# Mutating an antibody Fv against a bacterial PIN domain protein

The starting design is an antibody Fv that sits across a mostly helical surface of a bacterial PIN domain-containing protein.

Target: MPGSVSGPAVLDASAVLAWLRAEPGAEVVETYLDAAVLSAVNLSEVYQKLAQRGVDADRTLRQLRTLGIRAEPVTAADAVTAATLWPATRAAGLSLGDRCCLALATRLDGPAITADTAWTALDVGVTVVPIR

Starting design: VH: EVQLQESGPSLVKPSQTLSLTCSVTGDSVLGRHWSWIRKFPGNKLEYMGYITMLGNTVYHPSLKSRISITRDTSKNQYYLQLNSVTTEDTATYYCASRSGKVWGAGTTVTVSS VL: DIVLTQSPATLSVTPGDSVSLSCRASQSIDFYLHWYQQKSHESPRLLIKYATQSISGIPSRFSGSGSGTDFTLSINSVETEDFGMYFCQQAPQRIRTFGGGTKLEIK

Predicted starting complex, target first:
Amino acid sequence: MPGSVSGPAVLDASAVLAWLRAEPGAEVVETYLDAAVLSAVNLSEVYQKLAQRGVDADRTLRQLRTLGIRAEPVTAADAVTAATLWPATRAAGLSLGDRCCLALATRLDGPAITADTAWTALDVGVTVVPIR
Amino acid sequence: EVQLQESGPSLVKPSQTLSLTCSVTGDSVLGRHWSWIRKFPGNKLEYMGYITMLGNTVYHPSLKSRISITRDTSKNQYYLQLNSVTTEDTATYYCASRSGKVWGAGTTVTVSS
Amino acid sequence: DIVLTQSPATLSVTPGDSVSLSCRASQSIDFYLHWYQQKSHESPRLLIKYATQSISGIPSRFSGSGSGTDFTLSINSVETEDFGMYFCQQAPQRIRTFGGGTKLEIK
């Protein structure tokens, strides 16, 4: 939230793509761009989705970094955290990539920003901000 | 340092197409979302629309039938095209980054016979 | 449609005065409000983003407050270079809108 102090916002791939494509909710993502982070797994998902549409994904990701969005590696601890999230997230169908996003948000003590409203109903130990 | 410069005609006849160019230096035209904004006589500002880093466009509903925002990566420029202009389109036109942190100097366009 | 109403339309002050400019939204926009300054013959300049956030390079005498529907731009100890137009802009929509402006002029 603008005007409050918290850890960096962690964007999932759906939030990044919504902003890049001017989808509904892009304006919520805009509020976090100055200090946002992206798990390396979600970076892979963004790259894949861009490349599938013939977009220069390397350039796009470089420009996101120039805007202040940085990638964070998946640590072994993050991988374990992502595994422990499976019981709370399995019924909603969250992928490993989704759980890695949540694991990073846990480690950085920041909110997870997503276009997937299913996350808001889950007891996952971090603040989830749906963009729409 | 990112700089923006508008160029194009200062006078356009009614029913014609207004075409403006924004030249981007110090950054790639692919590096940001870019907007067109205009200021009417009487100090009224209107956000006309923007183009994303990927080339998607969002337009003001009242302009949607006659506006086009495009870009050319080889020239590092983006463009405004406004069809079927009337005297009500007389304004100062600005290019700007979507964030509002970088603006061109503006170019005044008069629509008259 | 979100309508922004700025008041007063004109504010006449002496350099050194402290002033507040009002922007009111027709419906709640949470913190999605930006403030711009436009001096004669210049392009707009972003002063405050998201109601309260400072912008690098903008003098600290400019500050923003408010949320929901009522927003204030404060200028502590107005300087001669501060005279000009001030606009608020709503930002929760992809196509933004501006208020009608407040003219800050020398008394």

Residues are numbered sequentially along each chain, not by an antibody scheme. Every structure and binding outcome here is a computed prediction, with no experiment behind it.

Heavy H33 and T52 hydrogen-bond to the backbone of target W19 and L20, while heavy M53 and L54 pack around target L20. Heavy R98 and light R96 form salt bridges with target E30, and light K49 with target D34. Aromatic residues of the light chain rest on target M1, P2 and T31.

## Round 1: heavy L54Y

The first mutation is L to Y at heavy position 54, in CDR-H2, where leucine packs against target L20 and L50. Relative to the running best, here the starting design, it is predicted to strongly disfavor complex formation and is dropped.

Tyrosine keeps these neighbors and also reaches target R21, R53 and V55. A long, rigid ring with a polar tip probably suits this aliphatic patch poorly, even though it touches more of the target.

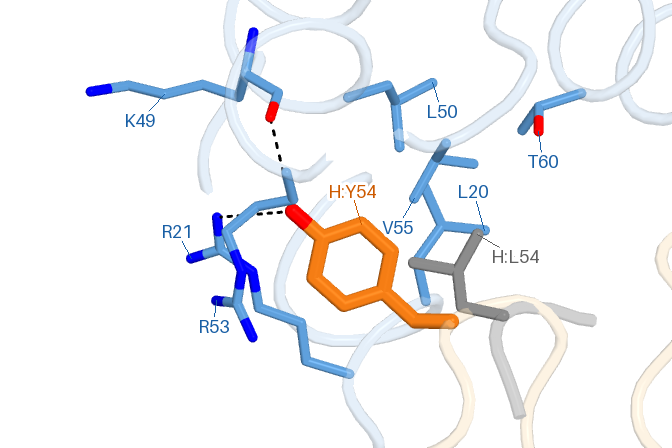
Heavy L54Y near target L20, R21, L50, R53 and V55, with the old side chain gray, the new one orange and target residues blue. In every panel, a dashed line is a polar contact in that particular model; some don't hold up in repeat predictions, and the text doesn't count them.

## Round 2: heavy N56H and R98W, light F31L

The mutations are N to H at heavy position 56, R to W at heavy 98 and F to L at light 31. The original residues contact target R21, E30 and the M1–P2 pair, respectively. If we introduce them, what we expect is much looser binding, so the starting design stays.

Heavy H56 only grazes R21, and light L31 has no stable partner. Heavy W98 lies against target W19 and E27 but cannot form the salt bridge to E30. The lost charge pairing is a plausible cause, though the mutations cannot be judged separately.

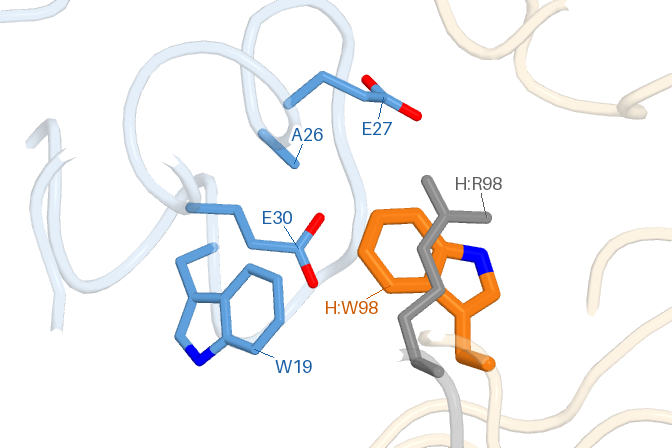
Heavy R98W beside target W19, A26, E27 and E30.

## Round 3: heavy R32A

This round changes R to A at heavy position 32, a CDR-H1 residue that only brushes target L67. There is reason to expect that this makes binding neither appreciably stronger nor weaker, and the running best is unchanged.

Alanine makes no lasting contact. The arginine apparently contributes little from the edge of the interface.

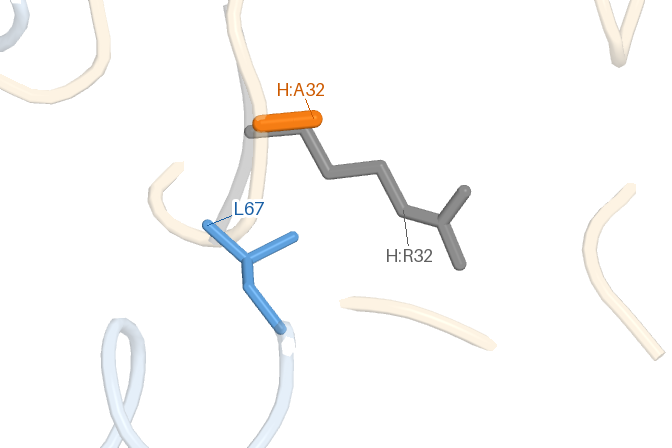
Heavy R32A near target L67.

## Round 4: heavy L30T and N56V

The mutations are L to T at heavy position 30 and N to V at heavy 56, whose original side chains lie against target R59 and R21, respectively. The variant is predicted to be better able to bind the target and becomes the running best.

Heavy T30 keeps the contact with R59 and adds a hydrogen bond to target Q63. Heavy V56 still rests on R21, although heavy T52 loses its packing on target L20 and A22. A hydroxyl beside a glutamine could explain the gain, but the valine may share the credit.

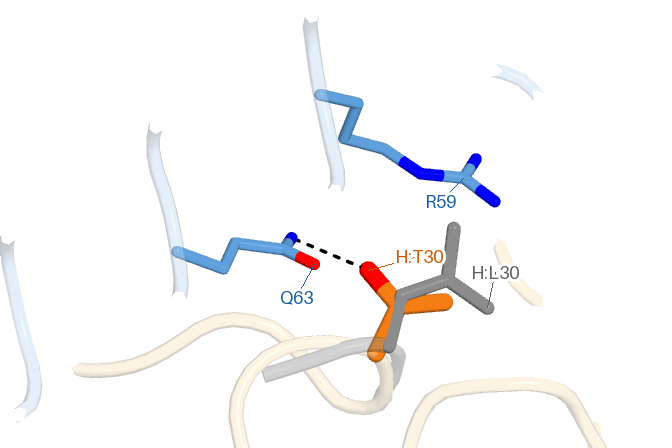
Heavy L30T beside target R59 and Q63.

## Round 5: heavy L54Y, light Y50F

Here L to Y at heavy position 54 accompanies Y to F at light 50. The leucine sits against target L20 and L50, and the tyrosine against target T31. Relative to the running best, the pair seems in the model to sharply disfavor complex formation, and it is discarded.

No reliable binding arrangement emerges, so there are no new contacts to interpret. The result agrees with round 1 on heavy Y54 and leaves the effect of light F50 unknown.

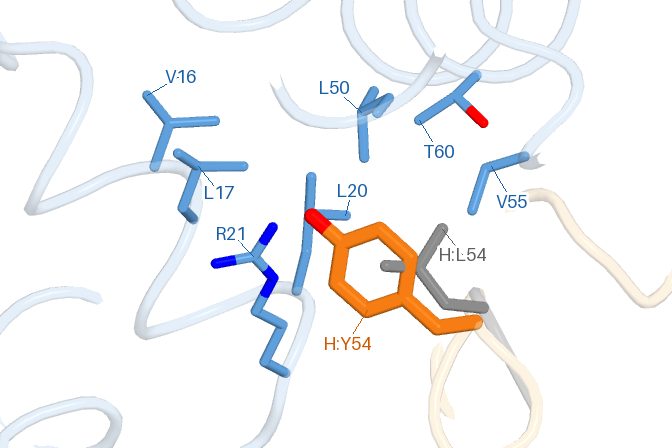
Heavy L54Y, with the variant overlaid on the earlier design's pose, near target L20, R21, L50 and V55.

## Round 6: light R96Y

The mutation is R to Y at light position 96, the CDR-L3 residue that forms a salt bridge with target E30. With this change we expect looser binding, and the round 4 design stands.

Tyrosine hardly reaches E30, and light F31 slips off target T31. Added packing by heavy T52 and R98 does not appear to compensate. Because the mutation is made alone, it suggests that the arginine's pairing with the carboxylate matters.

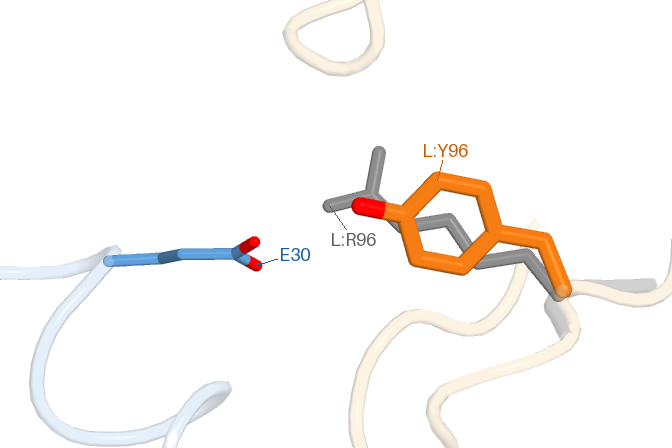
Light R96Y beside target E30.

## Round 7: heavy G31Y and V58R

This round makes G to Y at heavy position 31 and V to R at heavy 58. The glycine lightly touches target Q63 and L67, and the valine skims target A22. There is reason to expect far weaker binding, and neither mutation is kept.

The model cannot place this variant with confidence. Both side chains grow, and losing glycine may constrain CDR-H1, but crowding and strain remain conjectures.

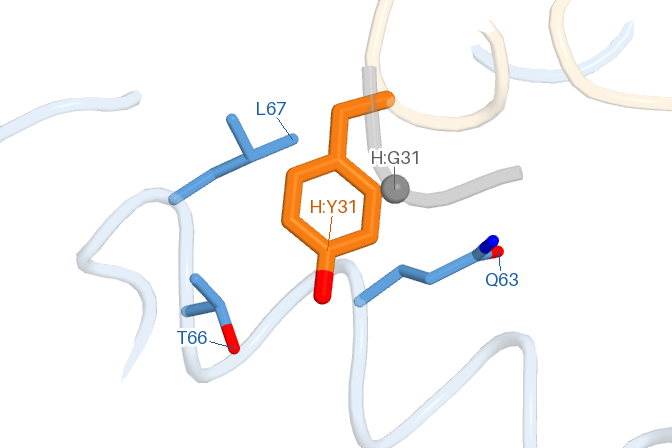
Heavy G31Y near target Q63, T66 and L67.

## Round 8: light Y50Q and T52W

Both mutations lie in CDR-L2: Y to Q at light position 50, which rests on target T31, and T to W at light 52, which grazes target M1. The variant is predicted to be less able to bind and is set aside.

Light Q50 packs against and hydrogen-bonds to T31, and light W52 reaches target G3. Elsewhere, heavy R98 loses its salt bridge to target E30 and heavy L54 leaves target L50. These distant losses may outweigh the local gains.

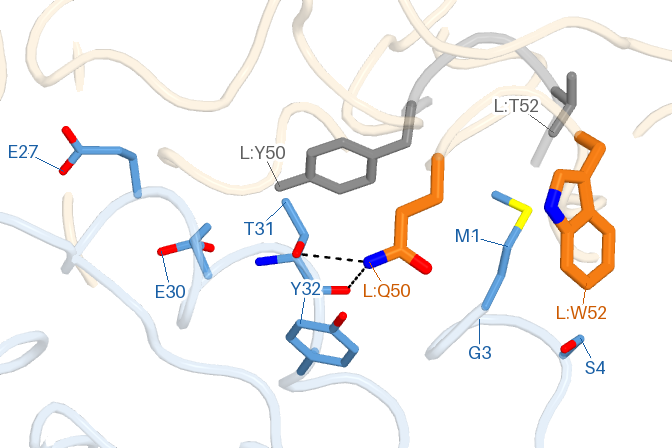
Light Y50Q and T52W near target M1, G3, E30 and T31.

## Round 9: heavy G31L and R98Y, light Y50F

The mutations are G to L at heavy position 31, R to Y at heavy 98 and Y to F at light 50. Beforehand, the glycine skims target Q63 and L67, the arginine pairs with target E30, and the tyrosine covers target T31. Relative to the running best, the set is computed to strongly disfavor complex formation and is not retained.

The Fv shifts on the target. Heavy L31 meets target Q63 and T66, heavy Y98 meets A22, and light F50 moves to E27 and V28. Heavy T52 loses its hydrogen bond to target L20. As in round 2, removing the charge at heavy 98 is a possible cause that is not isolated.

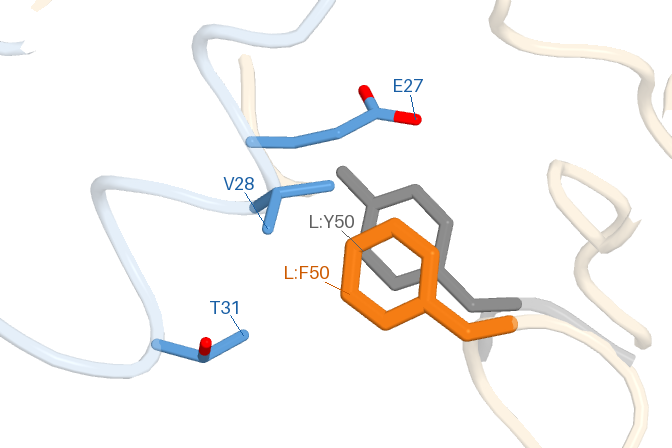
Light Y50F, with the old binder overlaid on the new pose, near target E27, V28 and T31.

## Round 10: light R94A

This round changes R to A at light position 94, in CDR-L3, where arginine hydrogen-bonds to the backbone of target A22. If we introduce it, what we expect is tighter binding, and the variant becomes the running best.

Light A94 gives up that bond but makes a backbone hydrogen bond to target E27, as the starting design does. Heavy R98 gains a salt bridge to E27, and heavy T52 packs on target L20 again. Removing a long cationic side chain may let the neighboring loops settle more favorably.

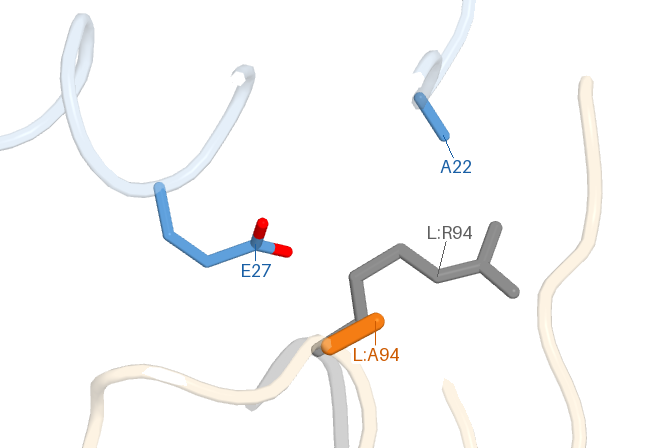
Light R94A beside target A22 and E27.

## Round 11: heavy V56L, light F31H and R96K

The mutations are V to L at heavy position 56, F to H at light 31 and R to K at light 96. The original residues contact target R21, the M1 and T31 side of the site, and E30, respectively. There is reason to expect weaker binding, so the round 10 design remains.

Heavy L56 stays on R21 and light H31 lies on target M1 and P2, but light K96 scarcely touches E30. Heavy T52 and L54 also lose some packing. Lysine keeps the charge, yet may lack the reach and geometry of arginine, although the other mutations could contribute.

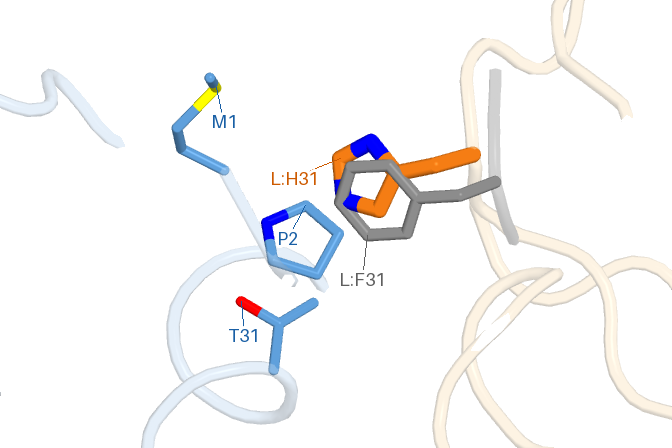
Light F31H near target M1, P2 and T31.

## Round 12: heavy G31Y, Y50S and T52I

The heavy chain receives G to Y at position 31, Y to S at 50 and T to I at 52. The glycine grazes target Q63 and L67, the tyrosine grazes target A22 and E27, and the threonine packs on target L20 and hydrogen-bonds to its backbone. The variant is predicted to be far less able to bind and is dropped.

No dependable pose is found. Isoleucine lacks the hydroxyl that bonds to L20, and heavy Y31 also features in round 7, so either may be responsible, as may the serine.

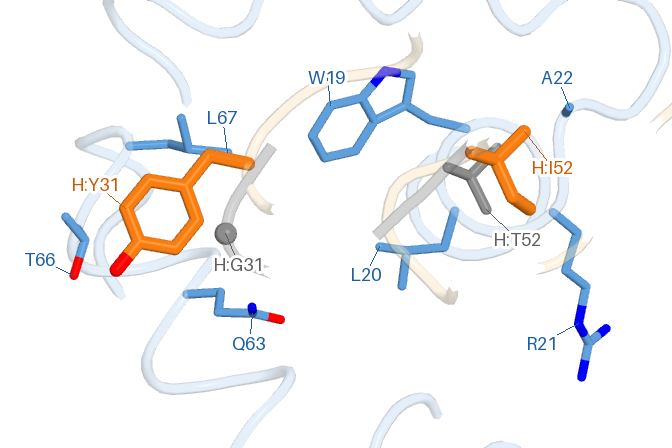
Heavy T52I and G31Y near target W19, L20, Q63 and L67.

## Round 13: heavy R32Q and L54I, light Y32M

The mutations are R to Q at heavy position 32, L to I at heavy 54 and Y to M at light 32. The arginine brushes target L67, the leucine packs on target L20 and L50, and the tyrosine on target T31. Relative to the running best, the set is predicted to favor complex formation, and all its mutations are carried forward.

Heavy I54 keeps L20 and L50 and adds target V55 and T60. Light M32 spans target E27 and T31, while heavy Q32 remains peripheral. A compact branched side chain and a flexible one may each fit more closely, but their contributions are not separated.

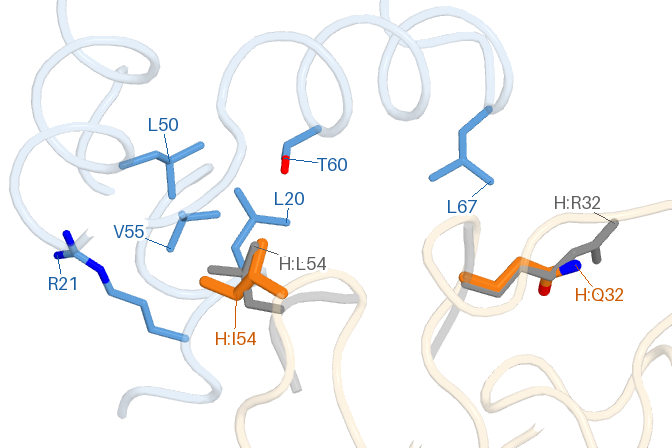
Heavy L54I and R32Q near target L20, L50, V55, T60 and L67.

## Round 14: light Y50W

The mutation is Y to W at light position 50, which rests on target T31. With it we expect roughly steady binding, and the running best is retained.

Tryptophan keeps T31 and extends to target E30. The site seems to accommodate a larger ring without rewarding it.

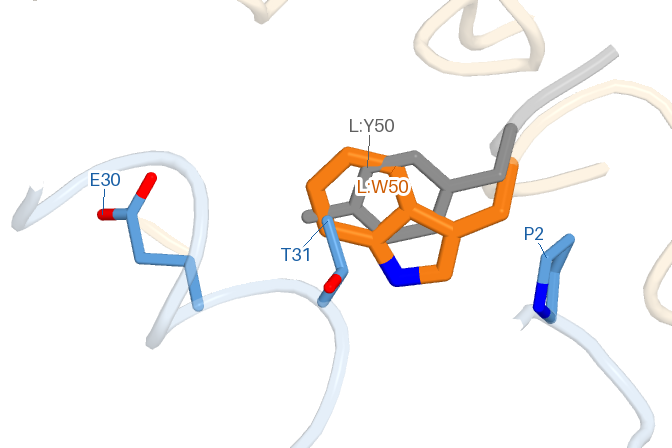
Light Y50W beside target P2, E30 and T31.

## The final design and what the target favors

The best design overall comes from round 13 and is predicted to bind far better than the start. It carries heavy L30T, R32Q, L54I and N56V, with light Y32M and R94A.

Final design: VH: EVQLQESGPSLVKPSQTLSLTCSVTGDSVTGQHWSWIRKFPGNKLEYMGYITMIGVTVYHPSLKSRISITRDTSKNQYYLQLNSVTTEDTATYYCASRSGKVWGAGTTVTVSS VL: DIVLTQSPATLSVTPGDSVSLSCRASQSIDFMLHWYQQKSHESPRLLIKYATQSISGIPSRFSGSGSGTDFTLSINSVETEDFGMYFCQQAPQAIRTFGGGTKLEIK

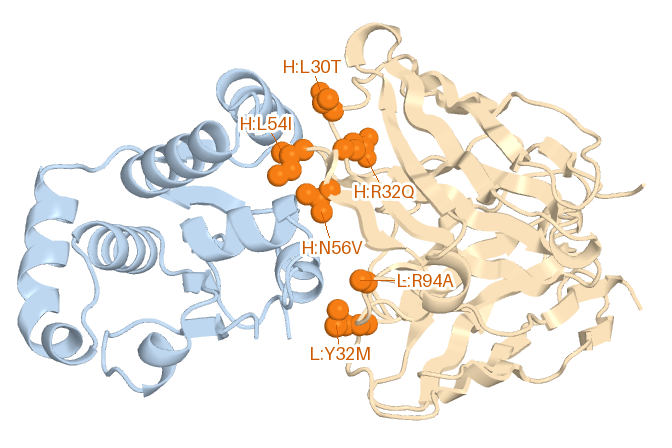
The final complex, with the target pale blue, the binder pale orange and side chains that differ from the start as orange spheres.

The predictions favor aliphatic packing around target L20 and L50, supplied by heavy M53 and I54, with heavy V56 nearby on target R21. They also favor polar partners beside this patch: heavy H33 and T52 for the backbone of target W19 and L20, and the small hydroxyl residues heavy S28 and T30 for target Q63.

On the acidic side, the favored design keeps arginine at heavy 98 and light 96 for target E27 and E30, and lysine at light 49 for target D34. Light 94 does better with alanine than with arginine. Light F31, M32 and Y50 cover target T31, and light 50 also accepts tryptophan. Heavy 32 appears tolerant.

The clearest changes to avoid are tyrosine at heavy 54 or light 96. Bulky residues at heavy 31 and aromatics at heavy 98 also accompany large predicted losses, though only in combination with other mutations.